The surface that the binder covered was rich in charge: a patch of arginines and an aspartate where a helix ran into a loop, and a second helix carrying a threonine, an arginine and an exposed leucine among acidic side chains. It belonged to a DNA-binding MarR family transcriptional regulator from Actinomycetes. All structures and binding effects described here were predicted by computation, not measured.

Target sequence: MASDPGSAEGVADGDVVDALVQLSFEVQAALTRATDGHDLSLTQVRMLGVLRDRTPGARELADHLGLTASSTTGLLDRAERRGLVARAPDLRDKRAVTVSLTTGGREVALDVEERMAREVGGLTAELDESQRRQLVQLLRKLLSGVGASGSTG

Starting design, a 72-residue minibinder: SEEFKRAFLDLAGEIFNEYSPKLGDDWELRRAFRRALNDFIRRVRAAGDDDEEVRRAAEEFLRRAIEVMKRA

Computed backbone of the complex, before any changes:
Amino acid sequence: MASDPGSAEGVADGDVVDALVQLSFEVQAALTRATDGHDLSLTQVRMLGVLRDRTPGARELADHLGLTASSTTGLLDRAERRGLVARAPDLRDKRAVTVSLTTGGREVALDVEERMAREVGGLTAELDESQRRQLVQLLRKLLSGVGASGSTG
Amino acid sequence: SEEFKRAFLDLAGEIFNEYSPKLGDDWELRRAFRRALNDFIRRVRAAGDDDEEVRRAAEEFLRRAIEVMKRA
């Protein structure tokens, strides 16, 4: 009968954990495939992900990426040599710089985003528009809970 | 022309860089602004020599950017 405990309408916590873990493996595989054509490290992809929406200071960027100041400087030097990022003086503090994507960096970030959309698209191919909207709402709720210990952006 | 396209792409990037920090942690607004810029980039890349199409794309980007900032 449809009213059994643990039925399709009652989802056990273990089932949710299993689904999240398996989804994470598929998303990570998609990220790997999405970066294959651009000669980008995962750290550079994460940097593009932060910079597509923000123009942080170098210290703020290091914190977002979980990197040391020296590792971040090396990352930025390499990205700047490839024409992906630019550093500009912070108008409020001339000793500080902000980091942003160049036009070329935005084109690379867009190409990566498009490849990721194609790679992940297969994972959601069976979902209709209403189900996709529900999924986004649920994911935002989950990520907001993580954001209670940090930012959601 | 390629010079015309580059000028608009650079200007759109400058606008995005200037105003995107003002959106804070609002995922919906940040996504909307990013999609507006990405759609502009796609249209410019597809425009070929059609400078009027680049102009129309730039107008649409600005309209969407203003709408995002009104909601911020």
């Amino acid at each position: 009968m449809a009213s059994d405990p643990g039925s399709a309408e009652g989802v056990a916590d273990g089932d949710v954990v299993d689904a999240l873990v398996q989804l994470s493996f598929e998303v990570q595989a998609a990220l790997t495939r999405a970066t294959d054509g651009h000669d980008l490290s995962l750290t550079q992809v994460r940097m593009l992900g932060v910079l597509r929406d923000r123009t942080p200071g170098a210290r703020e960027l290091a914190d977002h990426l979980g990197l040391t100041a020296s590792s971040t400087t090396g990352l930025l030097d390499r990205a700047e040599r490839r024409g992906l990022v630019a550093r500009a003086p912070d108008l409020r503090d001339k000793r500080a710089v902000t980091v942003s994507l160049t036009t070329g960096g935005r084109e690379v970030a867009l190409d990566v985003e498009e490849r990721m959309a194609r790679e992940v698209g297969g994972l959601t191919a069976e979902l209709d528009e209403s189900q996709r909207r529900q999924l986004v709402q649920l994911l935002r709720k989950l990520l907001s809970g993580v954001g209670a210990s940090g930012s959601t952006g | 022309s390629e010079e015309f396209k580059r000028a608009f792409l650079d200007l759109a990037g400058e606008i995005f860089n200037e105003y995107s920090p003002k959106l804070g942690d609002d995922w919906e607004l940040r996504r909307a602004f990013r999609r507006a810029l990405n759609d502009f980039i796609r249209r410019v890349r597809a425009a070929g020599d059609d400078d009027e199409e680049v102009r129309r794309a730039a107008e649409e980007f600005l309209r969407r950017a203003i709408e995002v900032m009104k909601r911020a």

The binder's first helix placed Leu9 and Asp10 at target Thr103, while its Phe16 lay against target Arg52, Asp53 and Arg106. From the second helix, Leu37 touched target Arg106, and Asn38, Ile41 and Arg42 gathered around target Leu110. Several binder arginines paired with the target's acidic residues.

Round 1 introduced N17Y, S20R, E28Q and R42H, which together were expected to reduce affinity greatly. Binder Asn17 had hydrogen-bonded to target Arg106, and binder Arg42 had formed a salt bridge with target Glu114. The variant could not be placed reliably on the target, so the loss of these bonds was only a possible explanation.

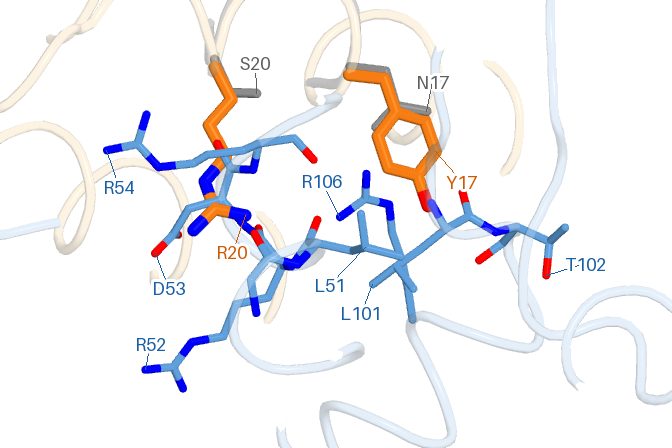
N17Y and S20R, overlaid on the earlier pose near target Arg52, Asp53, Arg54 and Arg106, with old side chains gray, new ones orange and target residues blue. Dashes in these pictures mark polar contacts in a single prediction; the text counts only contacts that most of the models share.

Round 2 combined F16Y, W27P, N38E and R45K, and was computed to be unfavorable. Binder Glu38 gained a salt bridge with target Arg52, but it put a negative charge beside target Glu113, formerly a hydrogen-bond partner. Binder Lys45 lost the bridge to target Asp111, and Pro27 gave up the contact with target Arg140. These costs may have outweighed a new hydrogen bond from Tyr16 to the target backbone.

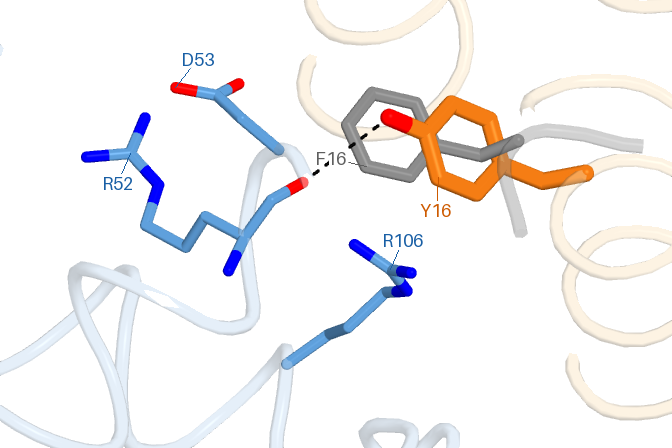
F16Y beside target Arg52, Asp53 and Arg106.

In round 3, F8L and N17E were computed to be strongly unfavorable. Binder Phe8 had made no lasting target contact, whereas Asn17 had touched target Thr55 and bonded to Arg106. No trustworthy pose emerged, leaving it unclear whether the interface or the binder's own packing had suffered.

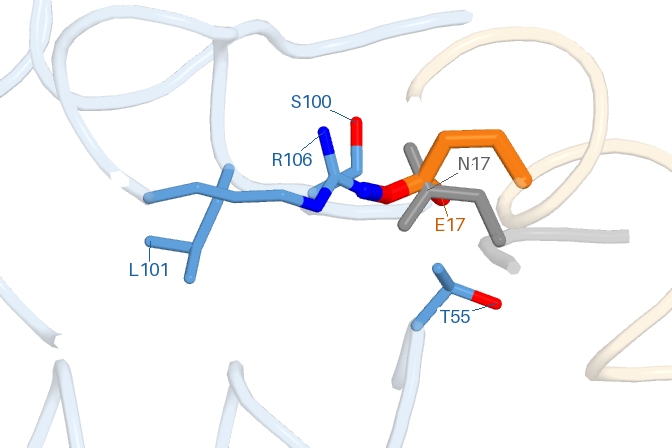
N17E with target Thr55, Ser100, Leu101 and Arg106.

Round 4 tried L37D and M69A, a pair expected to enhance affinity greatly. On the binder's second helix, Leu37 had merely rested against target Arg106. Asp37 formed salt bridges with both Arg52 and Arg106 of the target, supplying a negative charge between two positive ones. These arginines also gained hydrogen bonds, Arg52 with binder Asn38 and Arg106 with the backbone of binder Leu9, although binder Asn17 lost its bond to Arg106. Position 69, on the third helix, had no steady target contact in either form, so the aspartate was the likelier cause. Both substitutions were carried forward as the working design.

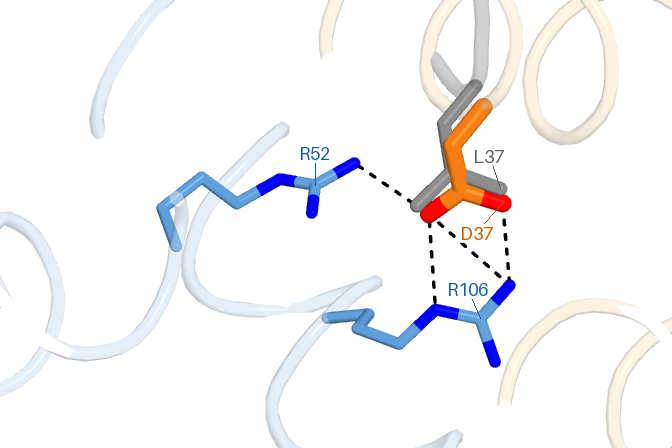
L37D with target Arg52 and Arg106.

The substitutions of round 5, R6N and R30L, were expected to reduce affinity. Binder Arg30 had hydrogen-bonded to the backbone of target Asp53 and leaned on target Arg54 despite their like charges. A leucine side chain could offer no such bond and only grazed Asp53, and binder Ser20 lost its bond to the same backbone. Since binder Arg6 had scarcely reached the target, position 30 probably mattered more.

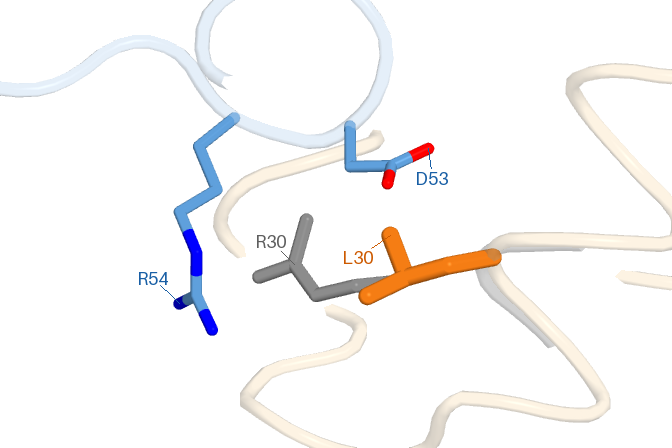
R30L near target Asp53 and Arg54.

Round 6 brought R6Q, F16Y, W27Y and D37M, and the result was computed to be highly unfavorable. Binder Met37 still touched target Arg106, but both salt bridges disappeared, along with the hydrogen bonds from binder Leu9 and Asn38 to the arginine pair. New contacts from Tyr16 to target Arg52 and Asp53, and from Tyr27 to target Val136 and Arg140, apparently could not replace the missing charge.

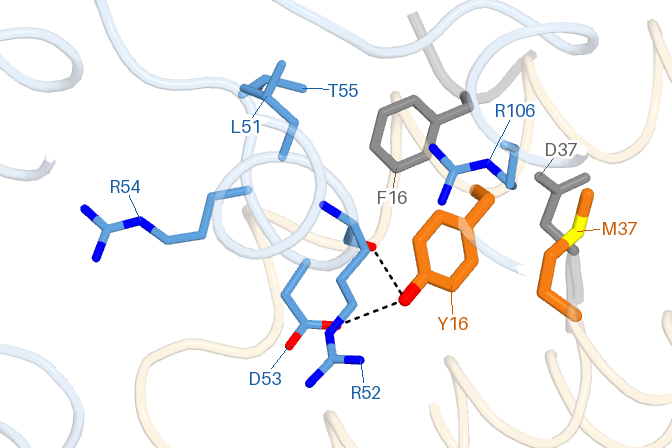
F16Y and D37M with target Arg52, Asp53 and Arg106.

For round 7, L9E, D10Q, G13Q and W27H were expected to reduce affinity. Binder Gln13 reached farther than glycine and hydrogen-bonded to target Arg106 and the backbone of target Leu101 and Thr103. However, binder Glu9 brought a like charge near target Glu107, and Gln10 lost the aspartate's bond to Thr103. Repulsion and lost contacts may have cost more than the added bonds returned.

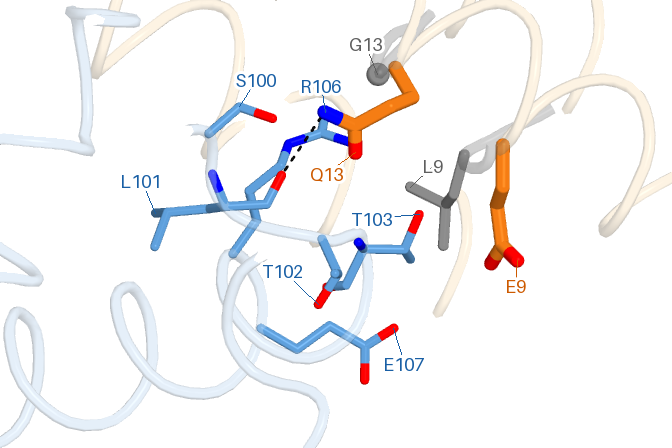
L9E and G13Q beside target Leu101, Thr103, Arg106 and Glu107.

Round 8 paired F16P with D25Q and was expected to reduce affinity sharply. Binder Phe16 had lain on target Asp53, and Asp25, in a binder loop, had formed a salt bridge with target Arg54. Both contacts were lost, while binder Trp27 and Glu28 met target Leu143 and Arg140, respectively, suggesting a shifted pose. Proline, lacking the backbone hydrogen used in helical bonding, may also have distorted the first helix.

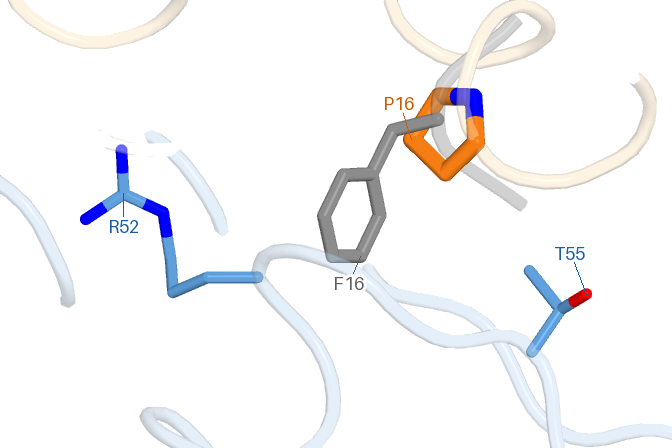
F16P near target Arg52 and Thr55, with the old binder overlaid on the new pose.

In round 9, I41T and R45Q were computed to be very unfavorable. Binder Ile41 had spanned target Arg106 and Leu110, but the smaller, more polar threonine kept only Leu110. Binder Arg45 had bonded to the backbone of target Glu107 and paired with target Asp111, whereas neutral glutamine just brushed Glu107. Either loss could have contributed, and this round did not separate them.

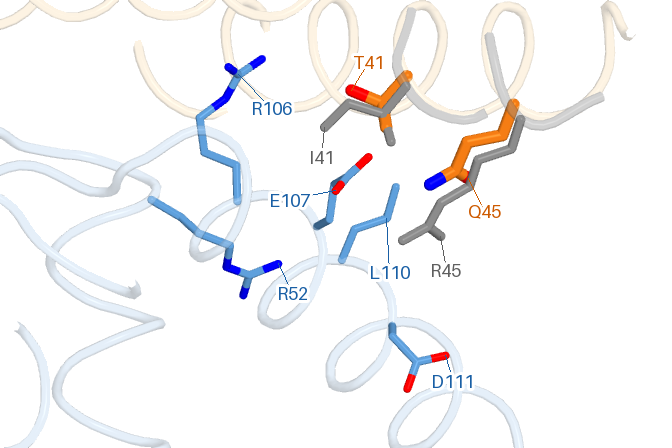
I41T and R45Q with target Arg106, Glu107, Leu110 and Asp111.

Round 10 made the substitutions D10G, A12L, P21V and R31E, which were expected to reduce affinity by a wide margin. Of the binder residues replaced, only Asp10 had held a definite contact, its hydrogen bond to target Thr103. Glycine could not make that side-chain bond and may have loosened the helix, but without a dependable pose the cause stayed open.

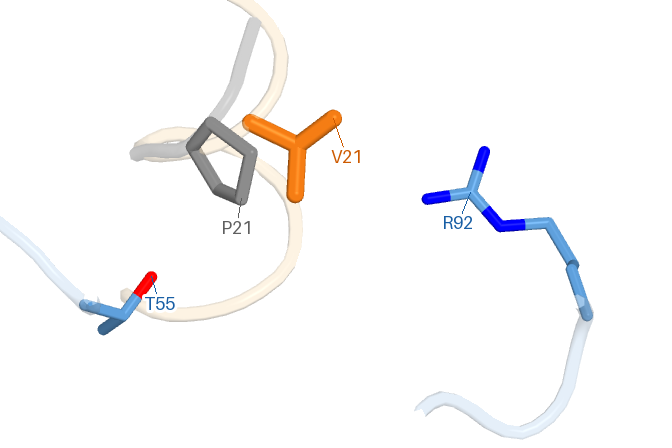
P21V, overlaid on the earlier pose, near target Thr55 and Arg92.

W27A, R30A, R34M and I41R made up round 11 and were computed to be strongly unfavorable. The set removed binder Arg30 and Arg34, which had held target Asp53 through a backbone hydrogen bond and a salt bridge. It also put a positive charge where binder Ile41 had met target Arg106. Both changes were plausible liabilities, although the variant's placement was too uncertain to confirm either.

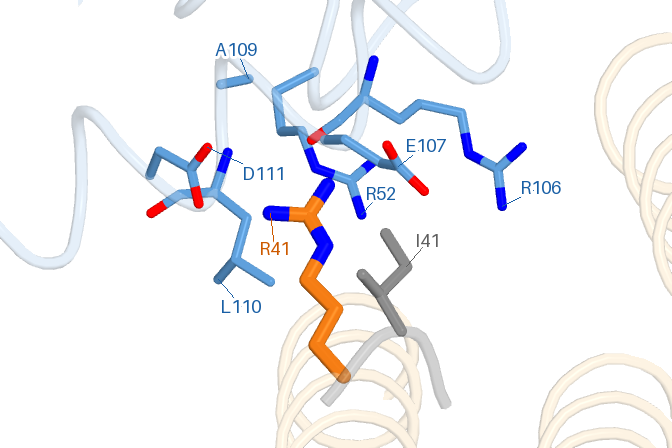
I41R, overlaid on the earlier pose, among target Arg52, Arg106, Glu107 and Leu110.

Round 12 tested D10E, G13A, D37L and A69M, a combination expected to reduce affinity greatly. Returning binder position 37 to leucine erased the salt bridges to target Arg52 and Arg106, and the accompanying hydrogen bonds from binder Leu9 and Asn38 went with them. The longer Glu10 also failed to keep the bond to target Thr103. The pattern at position 37 echoed the methionine variant, again pointing to a need for charge.

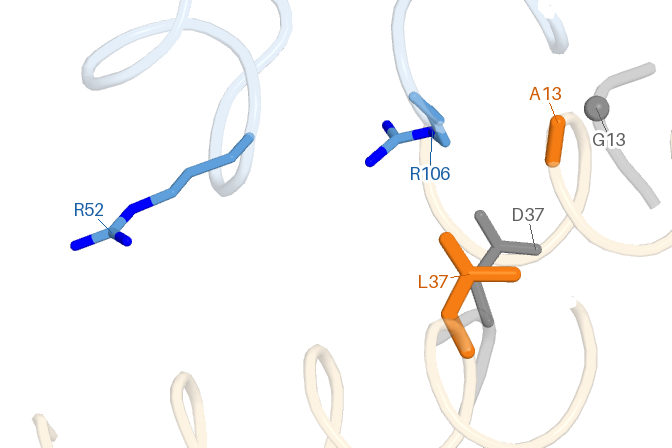
D37L and G13A with target Arg52 and Arg106.

In round 13, R6K, N17S, G24Y and I41Y were computed to be highly unfavorable. The first three binder positions had only skimmed the target, while Ile41 had sat against target Arg106 and Leu110. A tyrosine ring may have been too bulky there, but no reliable complex was obtained to show it.

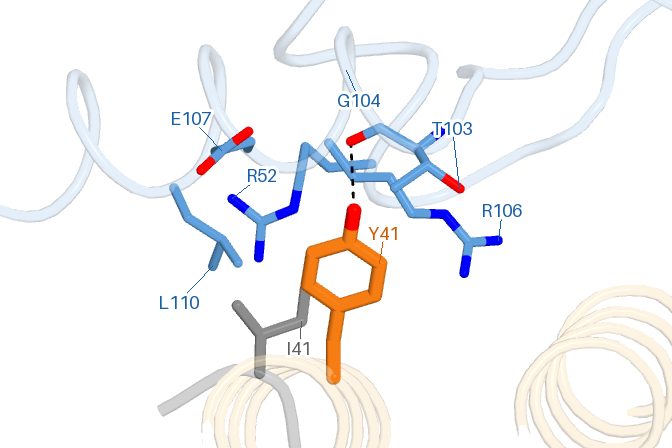
I41Y near target Arg52, Arg106, Glu107 and Leu110.

Round 14, with N17S and R42L, was expected to leave affinity essentially unchanged. Binder Ser17, like the asparagine before it, lightly touched target Thr55 and Ser100. Binder Leu42 gave up the salt bridge to target Glu114 but still covered target Leu110, suggesting that this bridge was dispensable. Neither substitution was kept.

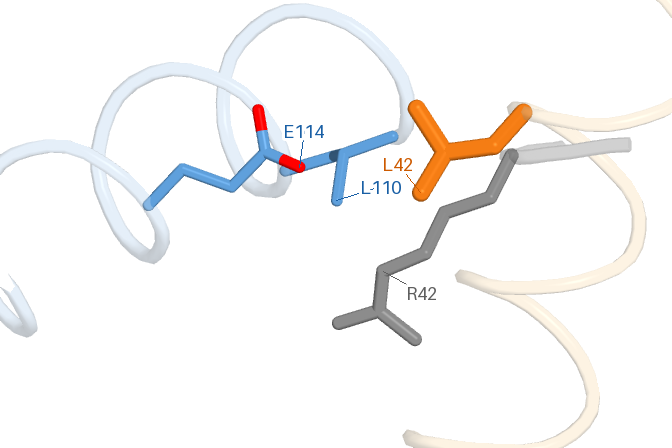
R42L beside target Leu110 and Glu114.

Round 15 introduced F16Q, S20L, R31Y and F33M, and was computed to be favorable. On the binder's first helix, Leu20 exchanged serine's hydrogen bond to the target backbone for packing against target Asp53 and Arg54, and binder Arg30 also settled against Asp53. Binder Gln16 lost phenylalanine's contact with Asp53, while positions 31 and 33 had no steady target contact before or after. Closer packing over the target's helix end and loop may have produced the gain, though no substitution was tested alone. All four entered the working design.

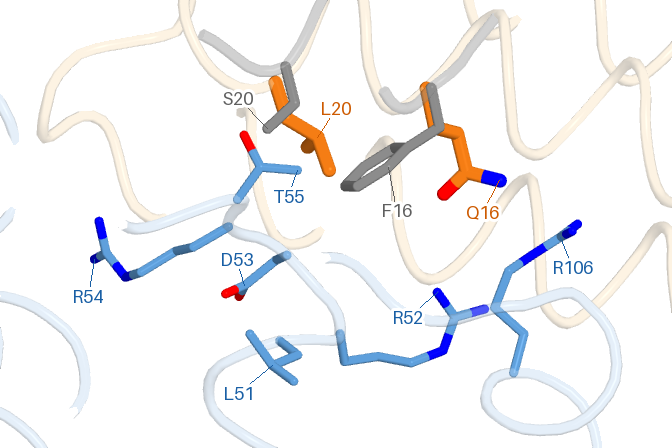
S20L and F16Q with target Arg52, Asp53, Arg54 and Arg106.

Round 16 applied G13Q, Q16D, D37L and I41H, which were expected to reduce affinity steeply. Binder Asp16 formed a salt bridge with target Arg106, and Gln13 hydrogen-bonded to it as well. Yet binder Leu37 again lost the bridges to both target arginines, and His41 no longer covered target Leu110. An acid that reached one arginine seemed a poor replacement for one that reached two, although the histidine may have shared the blame.

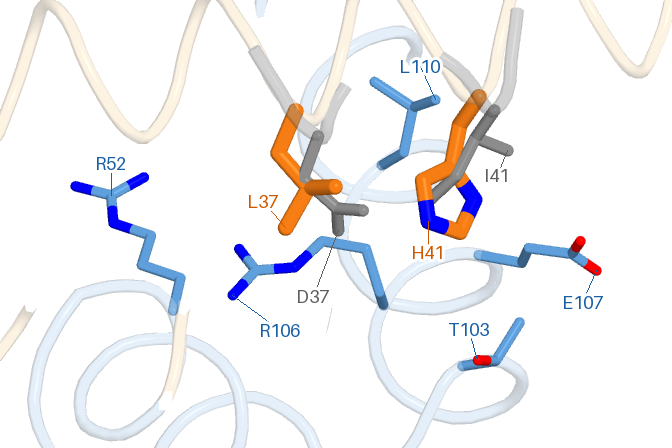
I41H and D37L with target Arg52, Arg106, Glu107 and Leu110.

The best design overall came from round 15. It carried F16Q, S20L, R31Y, F33M, L37D and M69A, had a confidently modelled interface, and was computed to be far more favorable than the start.

Final design: SEEFKRAFLDLAGEIQNEYLPKLGDDWELRYAMRRADNDFIRRVRAAGDDDEEVRRAAEEFLRRAIEVAKRA

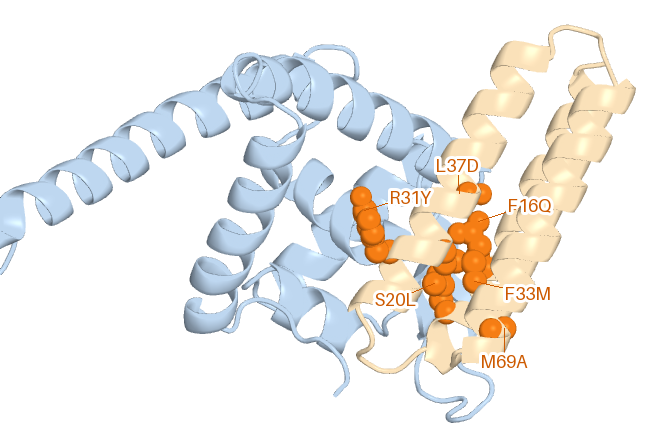
The final complex, with the target pale blue, the binder pale orange and the side chains that differ from the start as orange spheres.

Above all, the predictions favored an aspartate at binder position 37, bridging target Arg52 and Arg106 and supported by hydrogen bonds from binder Asn38 and the Leu9 backbone. Beside it, they favored a medium-sized hydrophobic residue, Ile41, against target Leu110, and a long positive one, Arg45, reaching target Glu107 and Asp111. Binder position 42 accepted either arginine or leucine. Elsewhere, the preferred design set Leu20 and Arg30 against target Asp53 and Arg54, and Leu9 and the short, hydrogen-bonding Asp10 against target Thr103.

Because substitutions always came in groups, these preferences remained inferences. With that limit, the predictions argued against hydrophobic side chains at binder position 37, polar, charged or aromatic ones at 41, proline at 16, and acids facing target Glu107 or Glu113.